Designing a minibinder against an IS110 family transposase from Bacteroidota

Target sequence: MPVSKLSHSRDFTGENFYIGLDVHKKSWSVTVRTSNLEVGHFNQAPDPKALHSYLTKKFPSGTYYSAYEAGFSETSSHIALCKLGIQNIIVHASDIPNTDKEKKNKTDVHESRSIAKYLEKGLLKPIHVLTEQATRAKRVFQAT

Starting binder: SAAEERAIRAEIRRKARRYVRAFERYRELLRRKGAEPPPDSPEGKRQQQLYEAKRRLERLLARPDAEISDEEIDEMIQDLLLLRVLGRQLQ

This is the structural model for those sequences.
Amino acid sequence: MPVSKLSHSRDFTGENFYIGLDVHKKSWSVTVRTSNLEVGHFNQAPDPKALHSYLTKKFPSGTYYSAYEAGFSETSSHIALCKLGIQNIIVHASDIPNTDKEKKNKTDVHESRSIAKYLEKGLLKPIHVLTEQATRAKRVFQAT
Amino acid sequence: SAAEERAIRAEIRRKARRYVRAFERYRELLRRKGAEPPPDSPEGKRQQQLYEAKRRLERLLARPDAEISDEEIDEMIQDLLLLRVLGRQLQ
């Protein structure tokens, strides 16, 4: 009958995982790459905890880097990802190289695959973001 | 796209074959040198994990790509990454 699933000591210490996020109000498109290989591609809720759960379950002990374009997302997703141990950056759309497909479509929106690829290649620059304390203080001030 | 998915699957299979061969060569070198680790040592347990990952990969690689499900591709990815990580630790 069912034996409790014994977790092997899977250990991806020393492996870097690069996550491209195409963030929208109601969903995230996610691409995960490591070692010049796409190792995951899926949609999920716009929820940093869901991403963290996926990564720690599938790739335990790995080092996780993520990126998404500046746009509709508030800094709250960035802060939440970082608190979970996912080293997220926010990037300007103009700093992401366009694929031929994206150039043909004449938009600045980049697919999660492109973002993950360029993050893995070290070709993305983060923009400055407020800390959690500074963000919280700003929201309290603005509400008064 | 379908073309992107086929290319990704082909790359996964190429890397899996490369890592299987690398592990086989490593095992042969250890055998020739009489340097196989004790089976209940940390090194021996890692080698058992690598061997089992290799065997799982070989079973899937023996089947045509069209017969391999998305879930089985995910299994190949997990096993090839395990071979890569533990293989580096053995070198």

All structures and shifts in binding described here come from computation, and no measurement has confirmed them.

Design 1. Binder L81, in helix 3, packs against target F12, T34 and F59. What does L81G do?

Prediction: The calculation disfavors it and finds no reliable binding pose. Glycine has no side chain, so it probably leaves this largely hydrophobic patch unfilled.

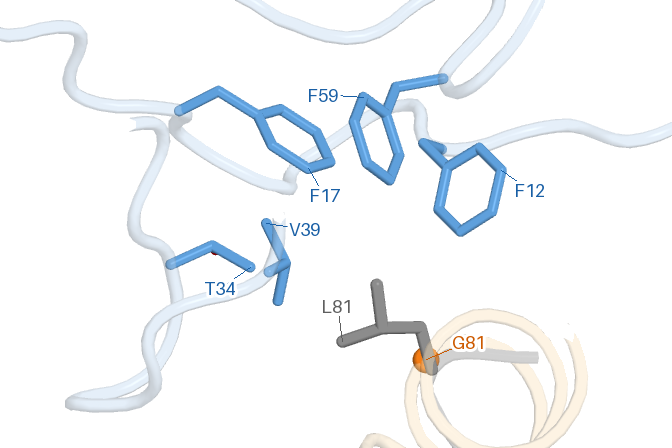
L81G overlaid on the earlier pose near target F12, T34 and F59, with the old side chain gray, the new residue orange and target residues blue. In every panel, a dashed line is a polar contact in that particular model; the text counts only contacts that most of the models share.

Design 2. Next to L81, binder L80 rests on target L37. How does L80F+L81E fare?

Prediction: This pair is disfavored, with no dependable pose. Burying a charge among phenylalanines is likely costly, though the bulkier binder F80 may also contribute.

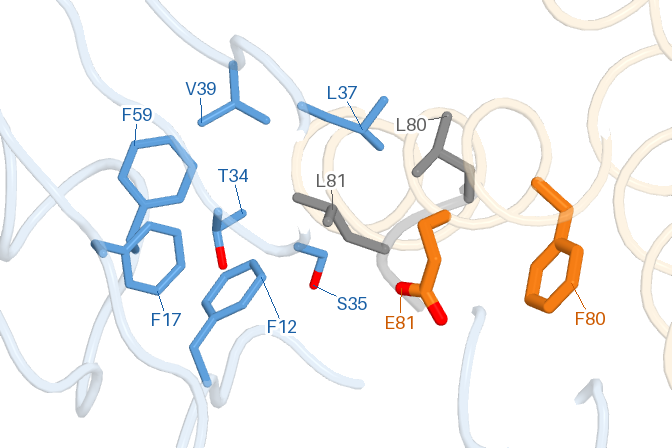
L80F+L81E near target F12, T34, L37 and F59.

Design 3. Binder E11, in helix 1, touches target L37. Binder R84, in helix 3, forms a salt bridge with target E15 and a hydrogen bond with S35. What follows from E11A+R84G?

Prediction: The calculation has no real preference. Binder A11 grazes L37 and G84 holds no lasting contact, but the pose shifts. New contacts may compensate: binder E4 with target R113, Q78 with F12, and L81 with F17.

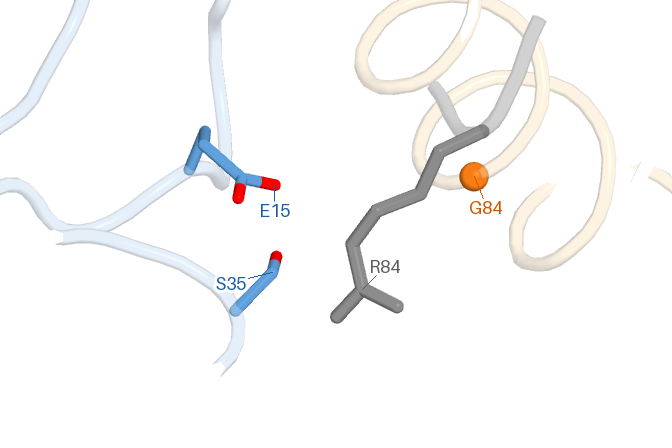
R84G with target E15 and S35.

Design 4. Binder Q78, in helix 3, hydrogen-bonds to target R10. What happens with Q78D+R84S?

Prediction: It is disfavored, and no trustworthy pose emerges. Since losing R84 was tolerated in design 3, suspicion falls on the aspartate, but the pair cannot be separated.

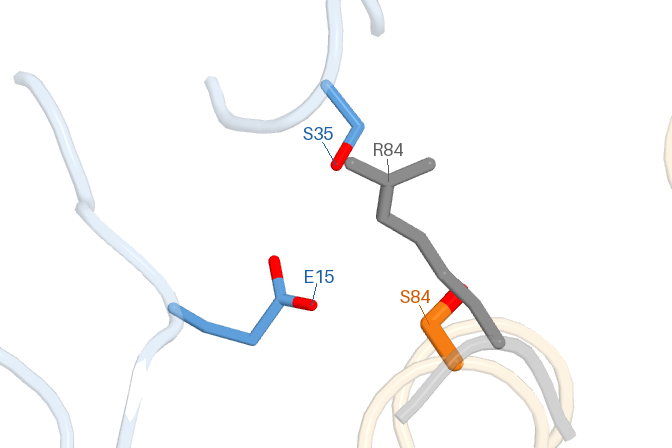
R84S overlaid on the earlier pose beside target E15 and S35.

Design 5. One turn beyond binder E11, K15 hydrogen-bonds to the backbone of target S35. What if their charges are swapped, as E11K+K15E?

Prediction: The calculation favors the swap, which becomes the best design so far. Binder K11 hydrogen-bonds to the target's N36 backbone and packs on N36 and L37, despite lying near the positive R33. Binder E15 touches L37, while I12 loses that contact. Lysine's long stem and terminal amine may suit this spot, though neither change is tested alone.

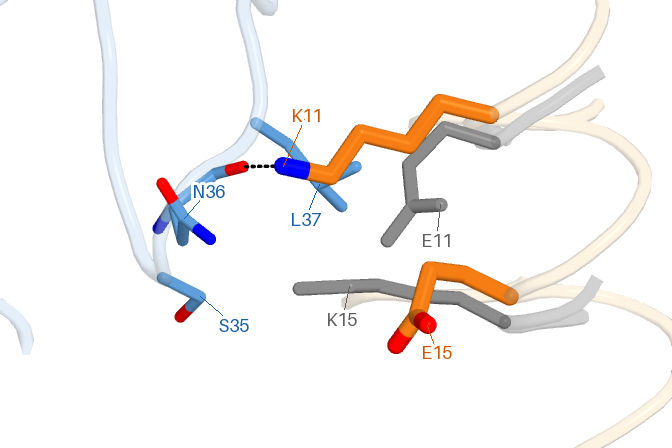
E11K+K15E with target S35, N36 and L37.

Design 6. Binder K33, in helix 1, makes no persistent contact with the target. Does K33A matter?

Prediction: It is disfavored by the calculation. The alanine makes no lasting contact either, so the interface offers no explanation.

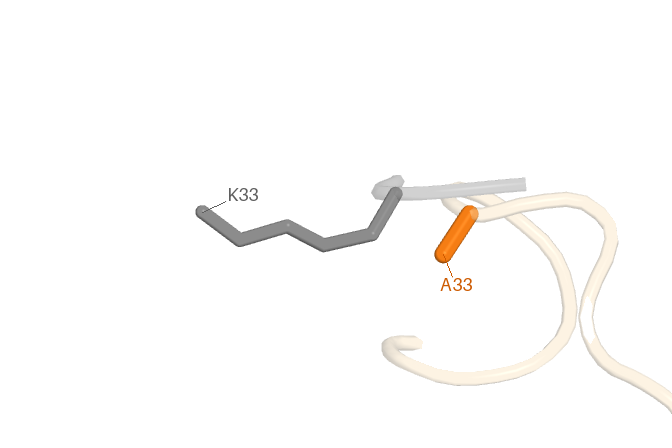
K33A, with no target residue near enough to draw.

Design 7. Binder Q78 packs on and hydrogen-bonds to target R10, while R84 engages target E15 and S35. What does Q78L+R84M do?

Prediction: The pair is favored and is carried forward as the best design so far. Binder L78 packs against target R10, K58 and F59, and M84 against S35 and L37, while binder E15 loosens from L37. Broader nonpolar contact, including with the hydrocarbon stems of R10 and K58, seems to outweigh the lost polar bonds.

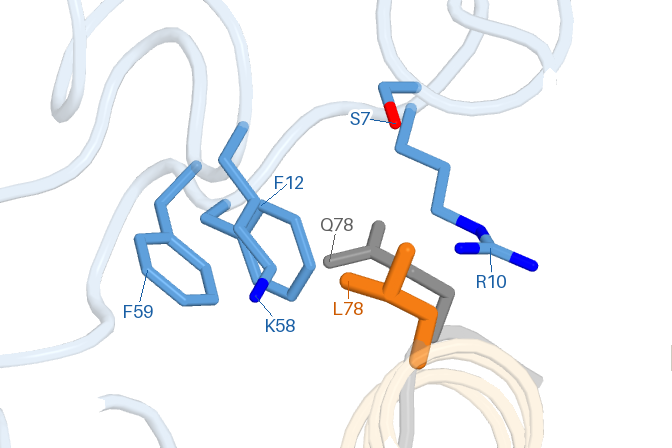
Q78L among target R10, F12, K58 and F59.

Design 8. Binder E4, in helix 1, pairs with target R113, and binder R56, in helix 2, sits near the like-charged target R10. How does E4K+R56K compare?

Prediction: The result is essentially a tie, and the pair is not kept. Binder K4 bridges to target E111 instead, and K56 has no stable contact. One salt bridge may simply stand in for another.

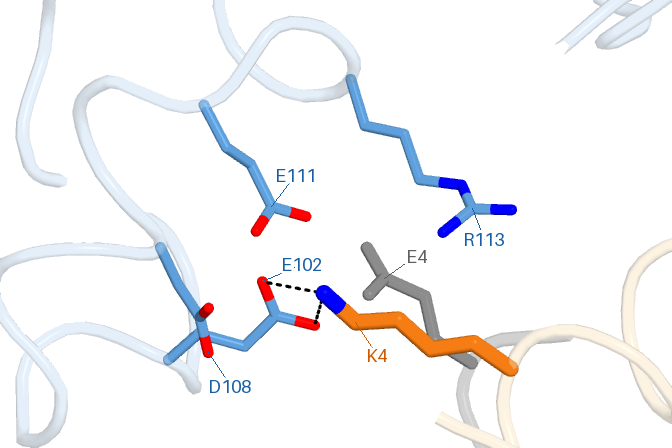
E4K with target E102, D108, E111 and R113.

Design 9. Binder K11 contacts target N36 and L37, and L78 lies against R10, K58 and F59. What comes of K11R+L78A?

Prediction: The calculation strongly disfavors it. Binder R11 keeps the N36 and L37 contacts, but A78 reaches only R10, and L80 loses L37. New contacts from binder E75 to target R10 and from L81 to V39 do not make up the difference. Lost packing at position 78 is the likelier cause.

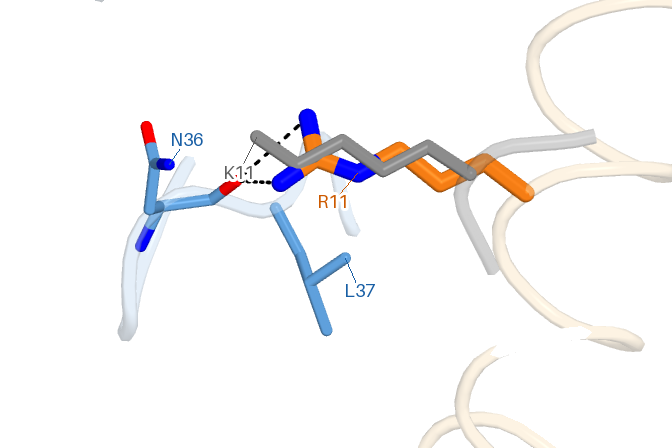
K11R with target N36 and L37.

Design 10. Binder I77, in helix 3, packs on target V39, and K11 bonds to the target's N36 backbone. What about K11Q+I77V?

Prediction: This design is disfavored. Binder Q11 retains the hydrogen bond and the L37 contact without placing a positive charge near R33, and V77 still meets V39. The contacts do not explain the drop, although the smaller valine may pack less fully.

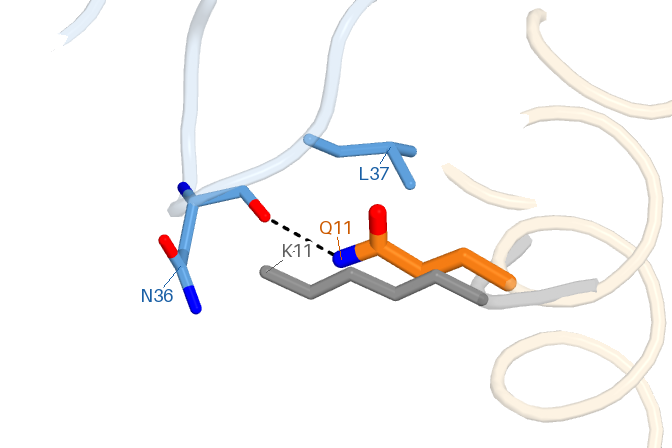
K11Q with target N36 and L37.

Design 11. The binder's E15 only brushes target L37. What does E15N do?

Prediction: It is neither favored nor disfavored, and is not adopted. Asparagine touches L37 just as lightly, suggesting that a negative charge is unnecessary here.

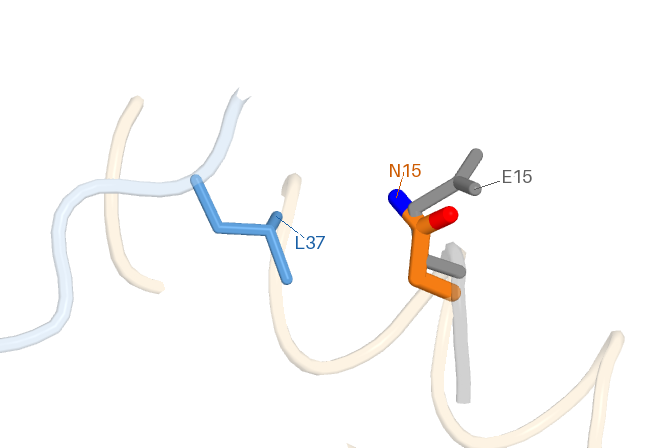
Binder change E15N beside target L37.

Design 12. Binder K11 holds target N36 and L37, while R88, in helix 3, forms a salt bridge with target E15. How does K11S+R88S fare?

Prediction: It is heavily disfavored, with no credible pose. Serine is probably too short to replace either interaction, and the share of each loss is unknown.

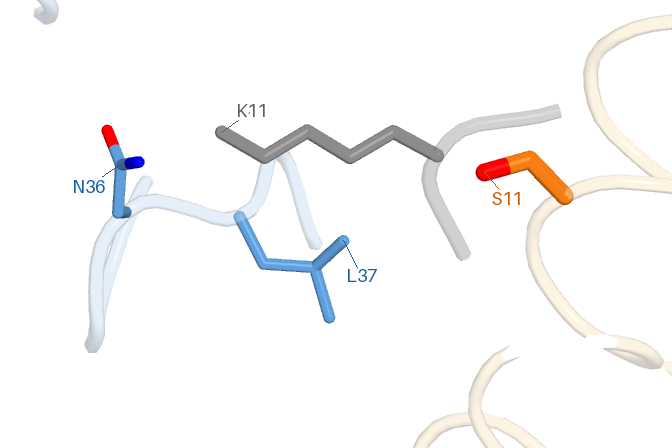
K11S with target N36 and L37.

Design 13. Binder L78 covers target R10, K58 and F59, and L80 touches L37. What is the effect of L78V+L80A?

Prediction: The calculation disfavors it by a wide margin. Binder V78 keeps R10 and K58 but misses F59, and A80 loses steady contact. Binder E15 gains packing on target L37, and L82 on F12, but these apparently cannot replace the reach of the leucines.

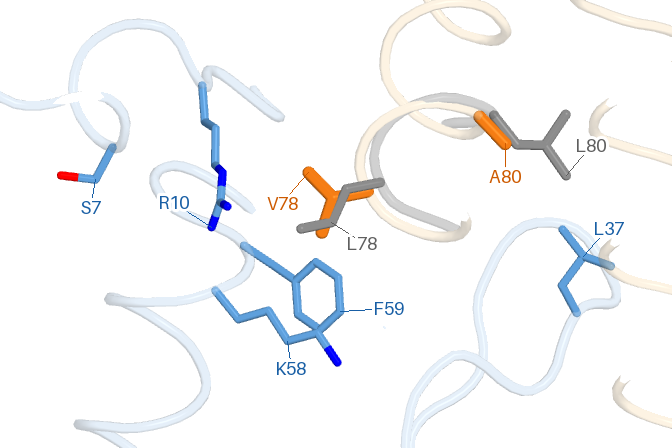
L78V+L80A with target R10, L37, K58 and F59.

Design 14. With binder E15 making only glancing contact with target L37, what does E15D do?

Prediction: Aspartate is disfavored. It still skims L37, while binder L81 gains target V39 and K11 moves away from R33, none of which explains the result. Aspartate's poor helix propensity might contribute, although the similarly short asparagine was tolerated.

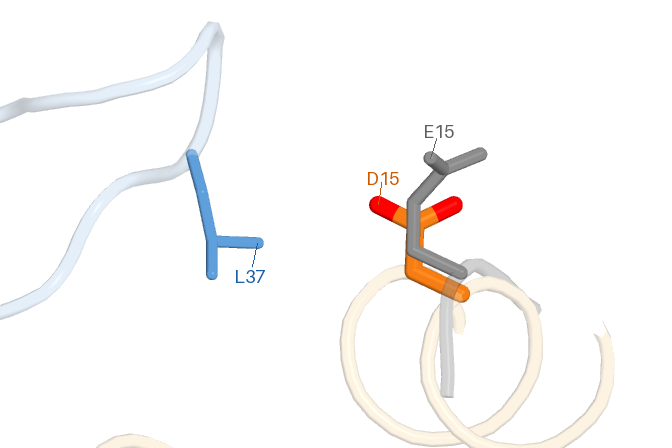
Binder change E15D beside target L37.

Design 15. Binder L78 packs on target F59 and the positively charged R10 and K58. What happens with L78D alone?

Prediction: It is strongly disfavored by the calculation. Binder D78 forms salt bridges with R10 and K58, and L81 picks up V39, yet the leucine's packing is gone. As with alanine and valine at position 78, contact with F59 is lost, which suggests that nonpolar reach matters more here than charge pairing.

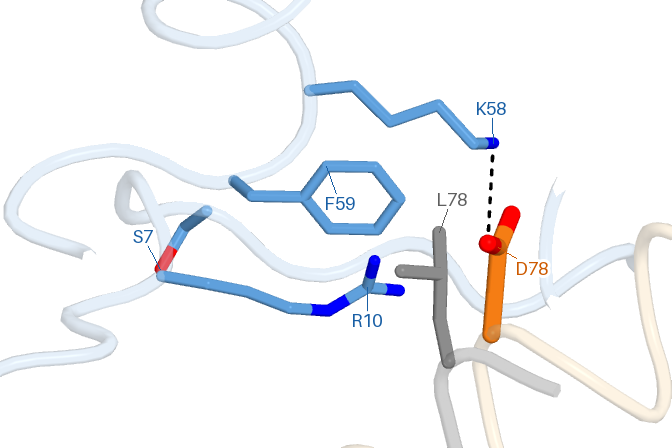
L78D with target R10, K58 and F59.

Design 16. Binder L82, one turn along helix 3 from L78, hardly touches target R10. What does L82D do?

Prediction: The calculation favors it, making it the best design so far. Binder D82 forms a salt bridge with R10, and the backbone of L78 gains a hydrogen bond to the same arginine. Aspartate probably helps here because it adds a charge partner while giving up little packing.

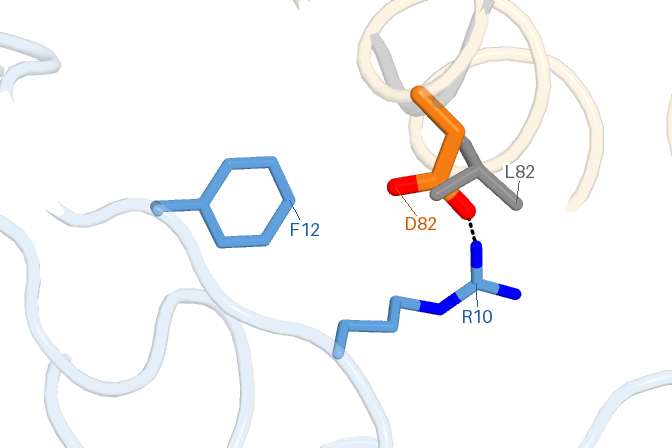
L82D with target R10 and F12.

Design 16 is the best overall, carrying E11K+K15E+Q78L+R84M+L82D. Its modelled interface is confident, and it is predicted to bind far better than the starting design.

Final binder: SAAEERAIRAKIRREARRYVRAFERYRELLRRKGAEPPPDSPEGKRQQQLYEAKRRLERLLARPDAEISDEEIDEMILDLLDLMVLGRQLQ

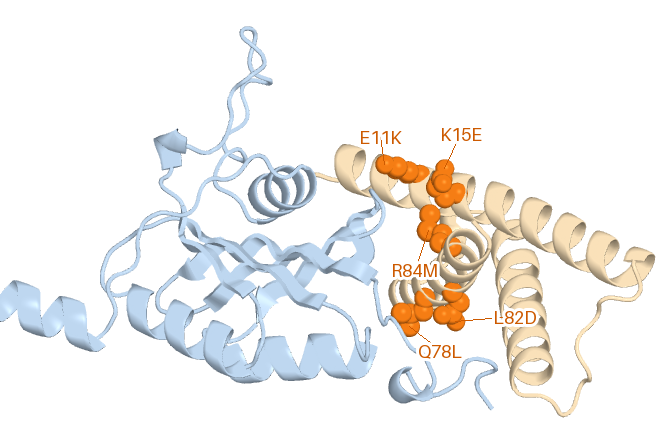
The whole final complex, with the target pale blue, the binder pale orange and side chains that differ from the start as orange spheres.

The predictions favor a nonpolar face on binder helix 3. Leucine at 81 covers target F12, T34 and F59, and leucine at 78 reaches R10 and F59. Binder I77 meets target V39, while L80 and M84 meet L37. Charges are favored around this face: binder D82 joins D79 at target R10, D74 pairs with K58, and R88 with target E15. On helix 1, the favored design has lysine at 11 bonding to the target's N36 backbone, I8 against E38, and E5 paired with R113.

The predictions argue against shrinking the side chains at binder positions 78 and 81 or making them acidic, even where a salt bridge is available. They also discourage aspartate at binder position 15, alanine at 33, and shortening K11 and R88 together.